# Antibody variants against a carrier domain-containing protein

The target is a carrier domain-containing protein from Actinomycetes: MDHDEALEKVKESILRVVPDADFTRLSPDEPLRETLDIDSMDFLGIVEVLIERTGLRIDEDDYPHLATLSSSADFLVTHGA

The starting antibody Fv, with its heavy and light chains each numbered sequentially: VH: QVQLQESGPGLVKPSETLSLTCTVSGFSSTSSGAHWVRQAPGKGLEWLGVITSRGIKYYNTPFTSRLTISVDTSKNQFSLKLSSVTAADTAVYYCARLHHGRQSHWGQGTLVTVSS VL: EIVLTQSPDFQSVTPKEKVTITCRASQSVSRFLHWYQQKPDQSPKLLIKHASQSMSGIPSRFSGSGSGTDFTLTINSLEAEDAATYYCQQSDDLDQTFGQGTKLEIK

Predicted complex (target, then binder):
């Protein structure tokens, strides 16, 4: 998948867990969790949705790569489903 | 209406395994996980762990060798097993749905006493 | 492990007074700090999430503030029904932790 497709999958996955998420004022390199008020349990929920939608294996060691919209999309592209 | 209900034996002998069930309604265990929290009599709240709707588990570090949390999606039930119990494990045990930008929901709690 | 230290441990309070409870985290938890109320023989009830966001149905006399390491729960004009134990809880780290609790009693 390309980067734009990956970015949309990330946003959709976040919205499944945090329906009020507003991406219109979020820079792609801003920290997701602090900016969107995503705590550790919301984050785990988002990872579950990402696994479901992409089929990727995402382990705890991968979580630092999911800190921003851009890095999350890069992770999906790099590990490609 | 989201509801969680703990059930299990109220008395467990030392060195045995404490086993509890949390039956949920108003949400599916396939769409949300559950937390386990306990409270010893007269003490504060202690988080034990969480299982996600896909069966991914995170345990509070001191409990990693004794604690097993599971989910049975066909019964809409979460389960907790704590092995090798001592009197220090006497507590009210809660299952709870915490966070996700929503209301938290707690079961009513069930007292488990560890005694000979 | 993130340690949450509440102050005071206990307070006896006259109705209508303002009550302030503090929670200090051993490291920054951003705004992922929540306040629970627990009345005797009841389950905890979430009052305030994300430091300052009141839950639906919570009386306006309850408010929360802070970020990082220092957080405050304020009850502006205490009611008799507010006698309870209050806990802060952090959800920044996967290992969730609670403060030791603050018990409020009515004089």
């Amino acid at each position: 998948m390309d980067h734009d497709e990956a970015l949309e999958k990330v946003k959709e996955s976040i919205l499944r867990v945090v329906p009020d998420a507003d991406f219109t004022r979020l820079s792609p390199d801003e920290p997701l969790r602090e900016t969107l008020d995503i705590d550790s349990m919301d984050f785990l929920g988002i990872v579950e949705v990402l696994i479901e939608r992409t089929g990727l294996r995402i382990d705890e060691d991968d979580y630092p790569h999911l800190a921003t919209l851009s890095s999350s999309a890069d992770f999906l592209v790099t590990h490609g489903a | 209406q989201v509801q969680l209900q703990e059930s299990g034996p109220g008395l467990v002998k030392p060195s045995e395994t404490l086993s509890l069930t949390c039956t949920v309604s108003g949400f599916s265990s396939t769409s949300s996980g559950a937390h386990w929290v306990r409270q010893a009599p007269g003490k504060g709240l202690e988080w034990l762990g969480v299982i996600t709707s896909r069966g991914i588990k995170y345990y509070n570090t001191p409990f990693t060798s004794r604690l097993t949390i599971s989910v049975d999606t066909s019964k809409n039930q979460f389960s907790l097993k704590l092995s090798s119990v001592t009197a220090a494990d006497t507590a009210v045990y809660y299952c709870a749905r915490l966070h996700h930008g929503r209301q938290s929901h707690w079961g009513q709690g069930t007292l488990v006493t560890v005694s000979s | 492990e993130i340690v949450l230290t509440q102050s005071p441990d206990f307070q006896s309070v006259t109705p209508k007074e303002k009550v302030t409870i503090t929670c200090r985290a051993s490291q920054s938890v951003s705004r992922f700090l929540h306040w629970y109320q627990q009345k005797p023989d009841q389950s905890p009830k979430l009052l305030i999430k994300h430091a300052s966001q009141s839950m639906s149905g919570i009386p306006s006399r309850f408010s929360g503030s802070g970020s990082g390491t220092d957080f405050t729960l304020t009850i502006n004009s205490l009611e008799a029904e507010d006698a309870a134990t209050y806990y802060c809880q952090q959800s920044d780290d996967l290992d969730q932790t609670f403060g030791q609790g603050t018990k409020l009693e009515i004089k």

All structures and binding effects described here are predicted by computation, and none has been measured.

1. Heavy R54N leaves predicted affinity about the same. In CDR-H2, the arginine rests against target E48 and E52 and forms a salt bridge with E52, whereas the shorter asparagine only grazes E48. Heavy Y58 also loses contacts with target L44 and Y63. The salt bridge seems dispensable here, and the starting design is kept.

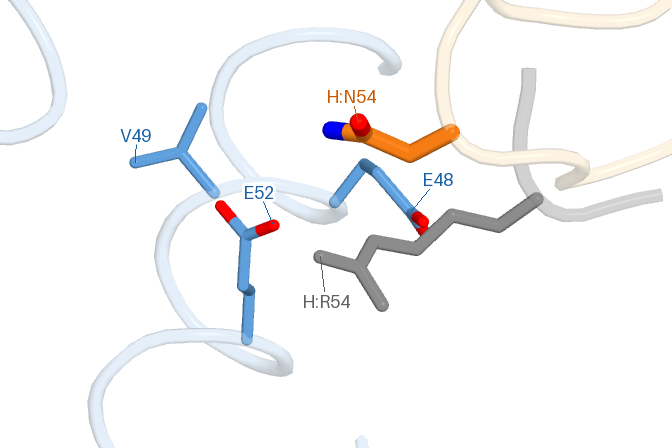
Heavy R54N is shown with the old side chain in gray, the new one in orange and target E48, V49 and E52 in blue. These views use one predicted model apiece and draw its polar contacts as dashes; some don't hold up in repeat predictions, and the text doesn't count them.

2. Light F32N comes out about level in the prediction. The CDR-L1 phenylalanine lies across target D37, I38 and D39. Asparagine keeps only the D39 contact, and light Q96 stops packing against target M41. The ring appears unnecessary in this setting, but the change is not adopted.

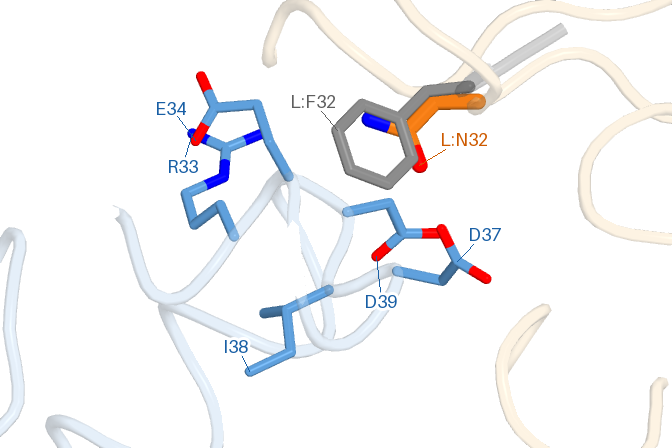
Light F32N beside target D37, I38 and D39.

3. With heavy T52N + light L94V, predicted affinity is much lower. In the starting design, heavy T52 hydrogen-bonds to target E48, and light L94 in CDR-L3 sits against target S40 and L44. The candidate cannot be placed reliably on the target, so its contacts are unknown. Altered hydrogen-bond geometry or the shorter reach of valine could be responsible.

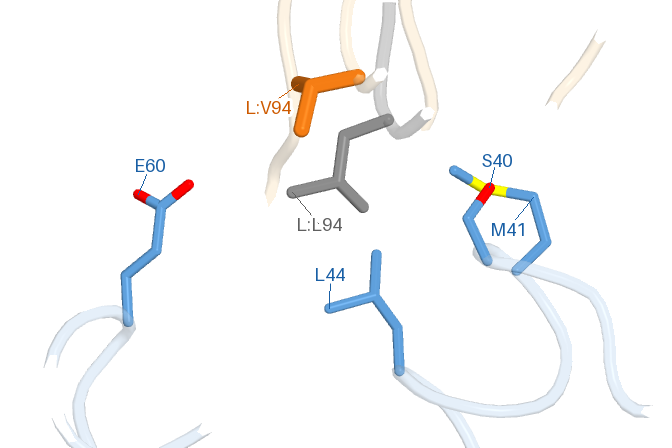
Light L94V, overlaid on the earlier design's pose, near target S40, M41 and L44.

4. Heavy Y58F + light R31E comes out behind in the prediction. Phenylalanine lacks the hydroxyl with which heavy Y58 bonds to target Y63, and glutamate replaces a CDR-L1 arginine that forms a salt bridge with target D37. Repulsion between the acids is plausible, although the candidate's binding position is too uncertain to confirm it.

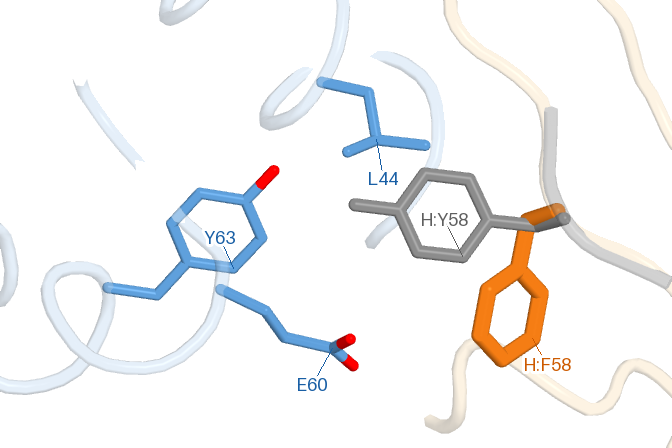
Heavy Y58F, overlaid on the earlier design's pose, with target L44, E60 and Y63.

5. Predicted affinity is lower for light F32I + light S91N. The original serine in CDR-L3 hydrogen-bonds to target D39 and, through its backbone, to target S40, while light F32 covers target D37 to D39. No dependable arrangement emerges for the candidate. Asparagine may crowd this target loop, but its effect cannot be separated from that of isoleucine.

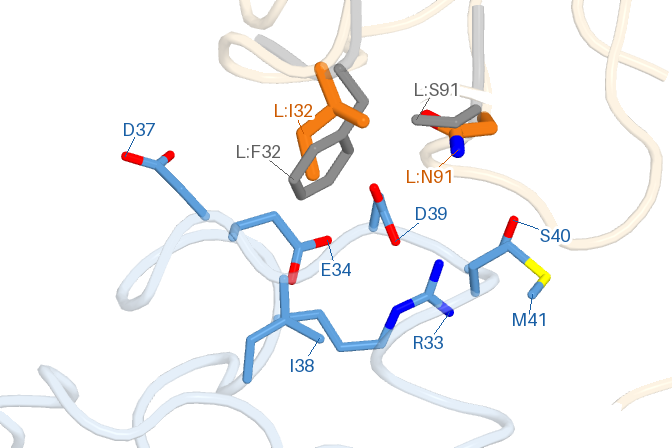
Light F32I + light S91N along target D37, I38, D39 and S40.

6. Heavy R102T + light R31L falls behind the starting design in the prediction. Heavy R102 in CDR-H3 only brushes target R16 and V17, whereas light R31 pairs with target D37, as leucine cannot. The new contacts are unresolved, but removing positive charge may be costly against so acidic a surface.

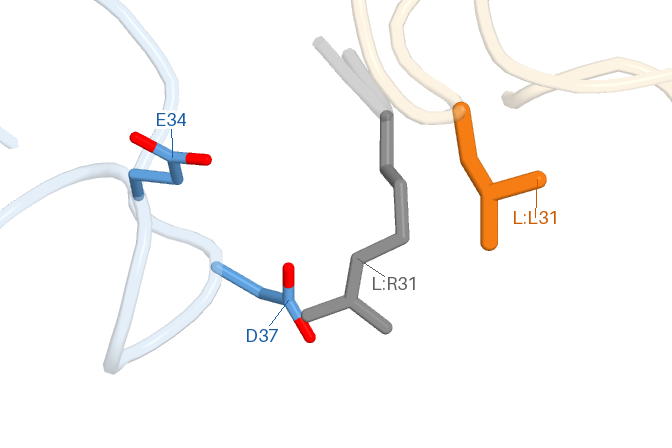
Light R31L near target E34 and D37.

7. For heavy H100V + light L94T, predicted affinity is lower. Beforehand, the backbone of heavy H100 bonds to target D42, and light L94 meets target S40 and L44. Small, polar threonine may be a poorer partner for L44, though without a trustworthy model of the complex neither change can be singled out.

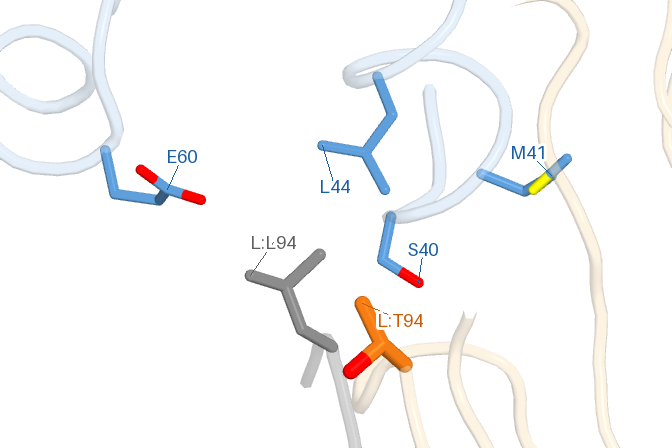
Light L94T with target S40, M41 and L44.

8. Heavy V50T + light R31Y comes out far behind in the prediction. Threonine adds a hydroxyl where valine meets the nonpolar target M41, and tyrosine removes the charge that pairs with target D37. Either could hurt, but how this candidate would sit is unclear. The starting design remains the best design so far.

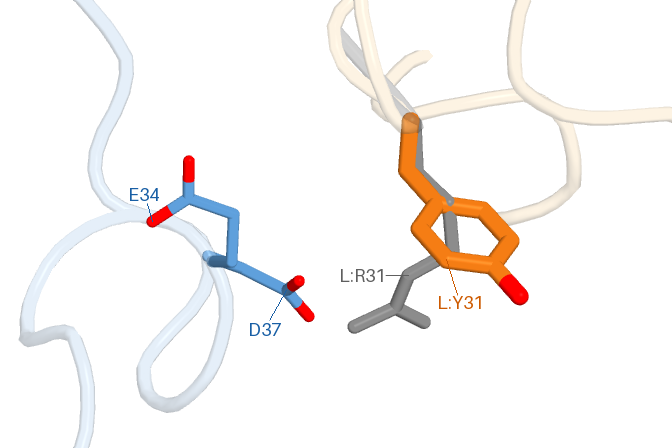
Light R31Y, overlaid on the earlier design's pose, beside target E34 and D37.

9. With light S30R, predicted affinity is much higher. The CDR-L1 serine hardly reaches target E34. Arginine lies along E34, forms a salt bridge with target D37 and hydrogen-bonds to the backbone of target R33 and I38. Its length and charge probably suit this acidic patch. The antibody also shifts, bringing heavy I56 against target E48 and I51, and light L94 against target F43. Heavy Y58 loses its packing with target L44 and its hydrogen bond to Y63, and light S91 its packing with target D39. The change is carried forward.

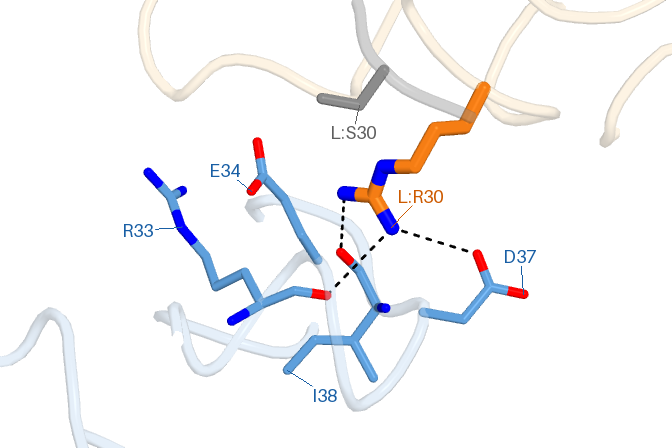
Light S30R among target R33, E34, D37 and I38.

10. Heavy Y58N + light D92N comes out ahead of the best design so far in the prediction. Tyrosine rests on target E60 and Y63, which asparagine only skims, but the backbone of neighboring heavy Y59 gains a hydrogen bond to E60. Light residue 92 makes only glancing contact with target R33, D39 and S40 in either form. The benefit may come from the new bond or from removing a negative charge near D39. Both changes are kept.

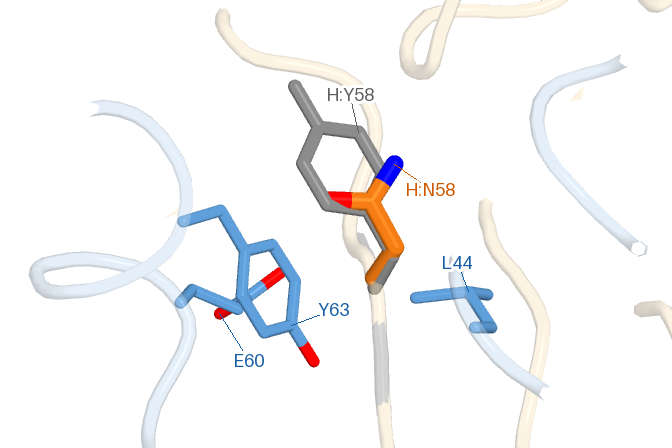
Heavy Y58N near target L44, E60 and Y63.

11. Predicted affinity is essentially unchanged by heavy N58H + light R31N. Histidine touches and hydrogen-bonds to target E60, while light N31 gives up the arginine's salt bridge and hydrogen bond with target D37. Backbone bonds from heavy K57 and Y59 to target Y63 and E60 also disappear, as does the contact of light L94 with target F43. Gains and losses may cancel, and neither change is retained.

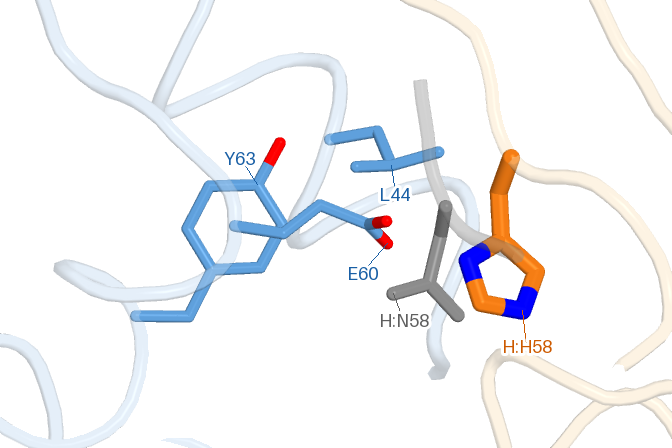
Heavy N58H beside target L44, E60 and Y63.

12. Heavy S53R + light F32I lands far behind in the prediction. At heavy position 53, arginine engages target E48 as faintly as serine does. Isoleucine keeps the ring's contact with target D39 but not with D37 or I38, and adjacent light R31 loses its bonds to D37. Similar losses are tolerated separately in candidates 2 and 11, so the contacts do not fully explain the size of the drop.

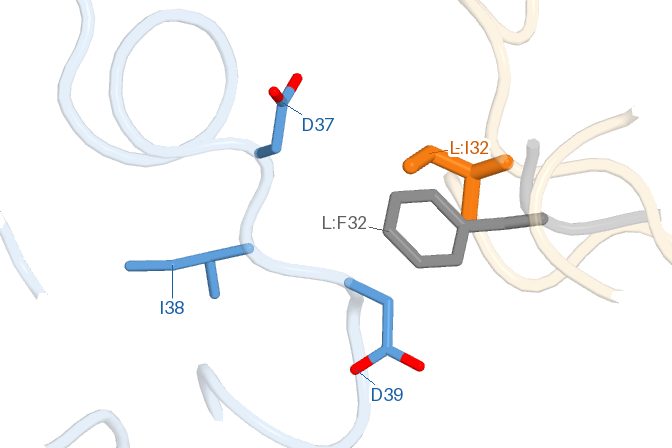
Light F32I with target D37, I38 and D39.

13. For heavy I56V + heavy N58K, predicted affinity is higher. Where isoleucine meets target E48 and I51, valine settles against L44, V47 and E48. Lysine extends along target E60 and Y63 and forms a salt bridge with E60. Elsewhere, heavy H100 gains packing with target M41, and light Q96 a hydrogen bond to target S40. Charge pairing and a closer nonpolar fit may both contribute, and both changes are carried forward.

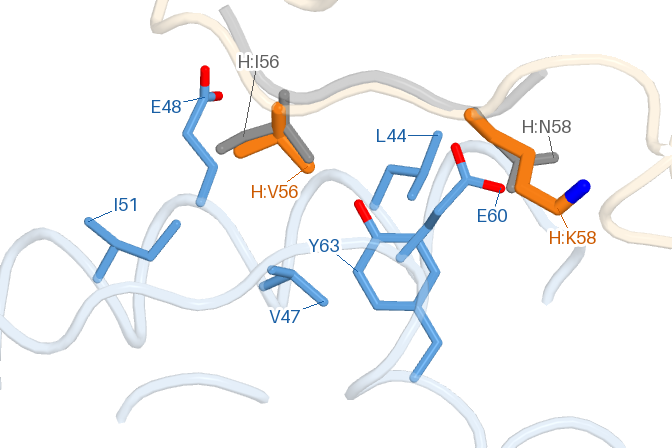
Heavy I56V + heavy N58K with target L44, V47, E48, I51, E60 and Y63.

14. Heavy V50L comes out behind in the prediction. Leucine keeps valine's contact with target M41 and also reaches L44. However, heavy H100 loses its packing with M41 and its hydrogen bond to target D42, and heavy K58 no longer rests on target Y63. The larger side chain seems to gain its contact at the expense of the surrounding fit, so valine stays.

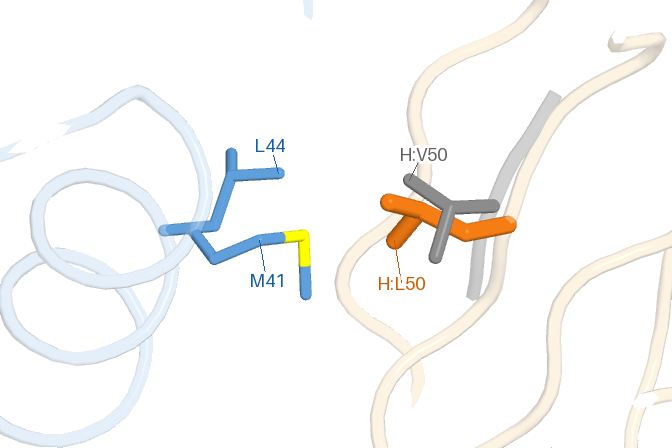
Heavy V50L next to target M41 and L44.

15. Predicted affinity is much lower with heavy K58F + light F32Y. Phenylalanine still lies against target E60 and Y63 but cannot form lysine's salt bridge. Tyrosine preserves the packing at light position 32 and adds hydrogen bonds to target D37 and I38. Meanwhile, heavy Y59 loses its bond to E60, and heavy H100 its hold on target M41 and D42. These losses probably outweigh the new bonds, though either change could contribute.

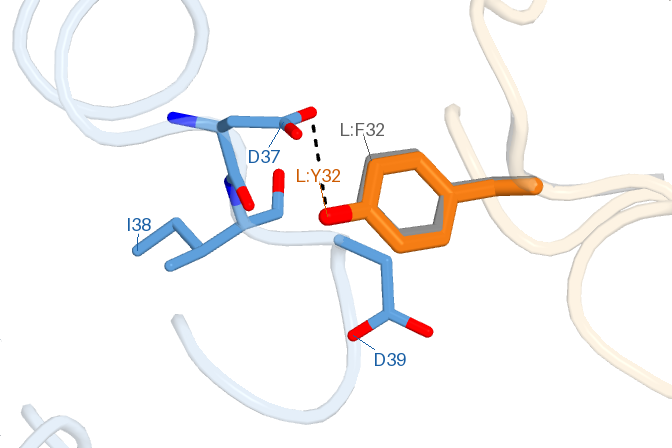
Light F32Y beside target D37, I38 and D39.

16. Heavy V56A + light S91K finishes behind the best design so far in the prediction. Alanine scarcely reaches target L44 and V47, which valine covers. Lysine retains the backbone bonds to target S40 but loses serine's contacts with D39, despite its complementary charge. Heavy S53 and L98 gain contacts with target E48 and M41, while heavy K58, heavy H100 and light Q96 lose interactions with target Y63, D42 and S40, respectively. A size mismatch at either position may explain the result, and neither change is kept.

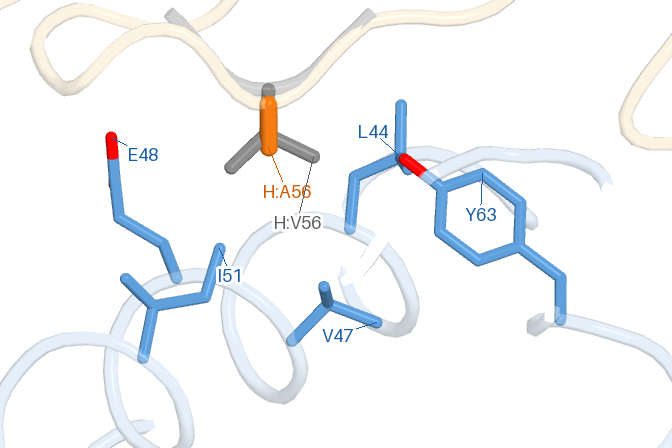
Heavy V56A near target L44, V47, E48 and Y63.

The best design overall is candidate 13, which differs from the start by heavy I56V + heavy Y58K + light S30R + light D92N. Its predicted affinity is much higher than the start's, and its interface is modelled with confidence.

Its sequence is: VH: QVQLQESGPGLVKPSETLSLTCTVSGFSSTSSGAHWVRQAPGKGLEWLGVITSRGVKKYNTPFTSRLTISVDTSKNQFSLKLSSVTAADTAVYYCARLHHGRQSHWGQGTLVTVSS VL: EIVLTQSPDFQSVTPKEKVTITCRASQSVRRFLHWYQQKPDQSPKLLIKHASQSMSGIPSRFSGSGSGTDFTLTINSLEAEDAATYYCQQSNDLDQTFGQGTKLEIK

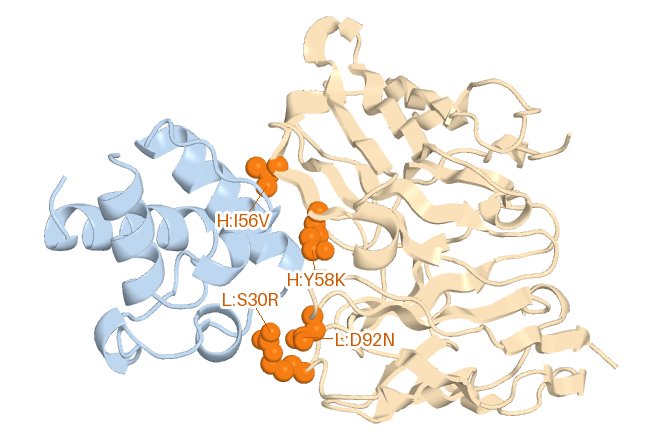
The final complex, with the target in pale blue, the antibody in pale orange and the side chains that differ from the start as orange spheres.

Against this target, the predictions favor long, positive side chains placed within reach of its acids. The clearest case is light R30, which engages target D37 and the nearby backbone alongside light R31. Heavy K58 opposite target E60 and neutral light N92 near target D39 fit the same charge preference, although each arrives with another change. Charge alone appears insufficient, since candidates containing heavy S53R or light S91K gain no salt bridge and fall behind.

On the nonpolar face of the target's helix, the predictions favor moderate bulk: valine at heavy 50 against M41, valine at heavy 56 against L44 and V47, and leucine at light 94 against F43 and L44. They also favor retaining the polar light S91, heavy H100 and heavy T52, which hydrogen-bond to target D39, D42 and E48, though none is tested alone. They argue against enlarging heavy V50 to leucine and, less directly, against shrinking light L94 or heavy V56, or adding local contacts at the cost of those elsewhere in the interface.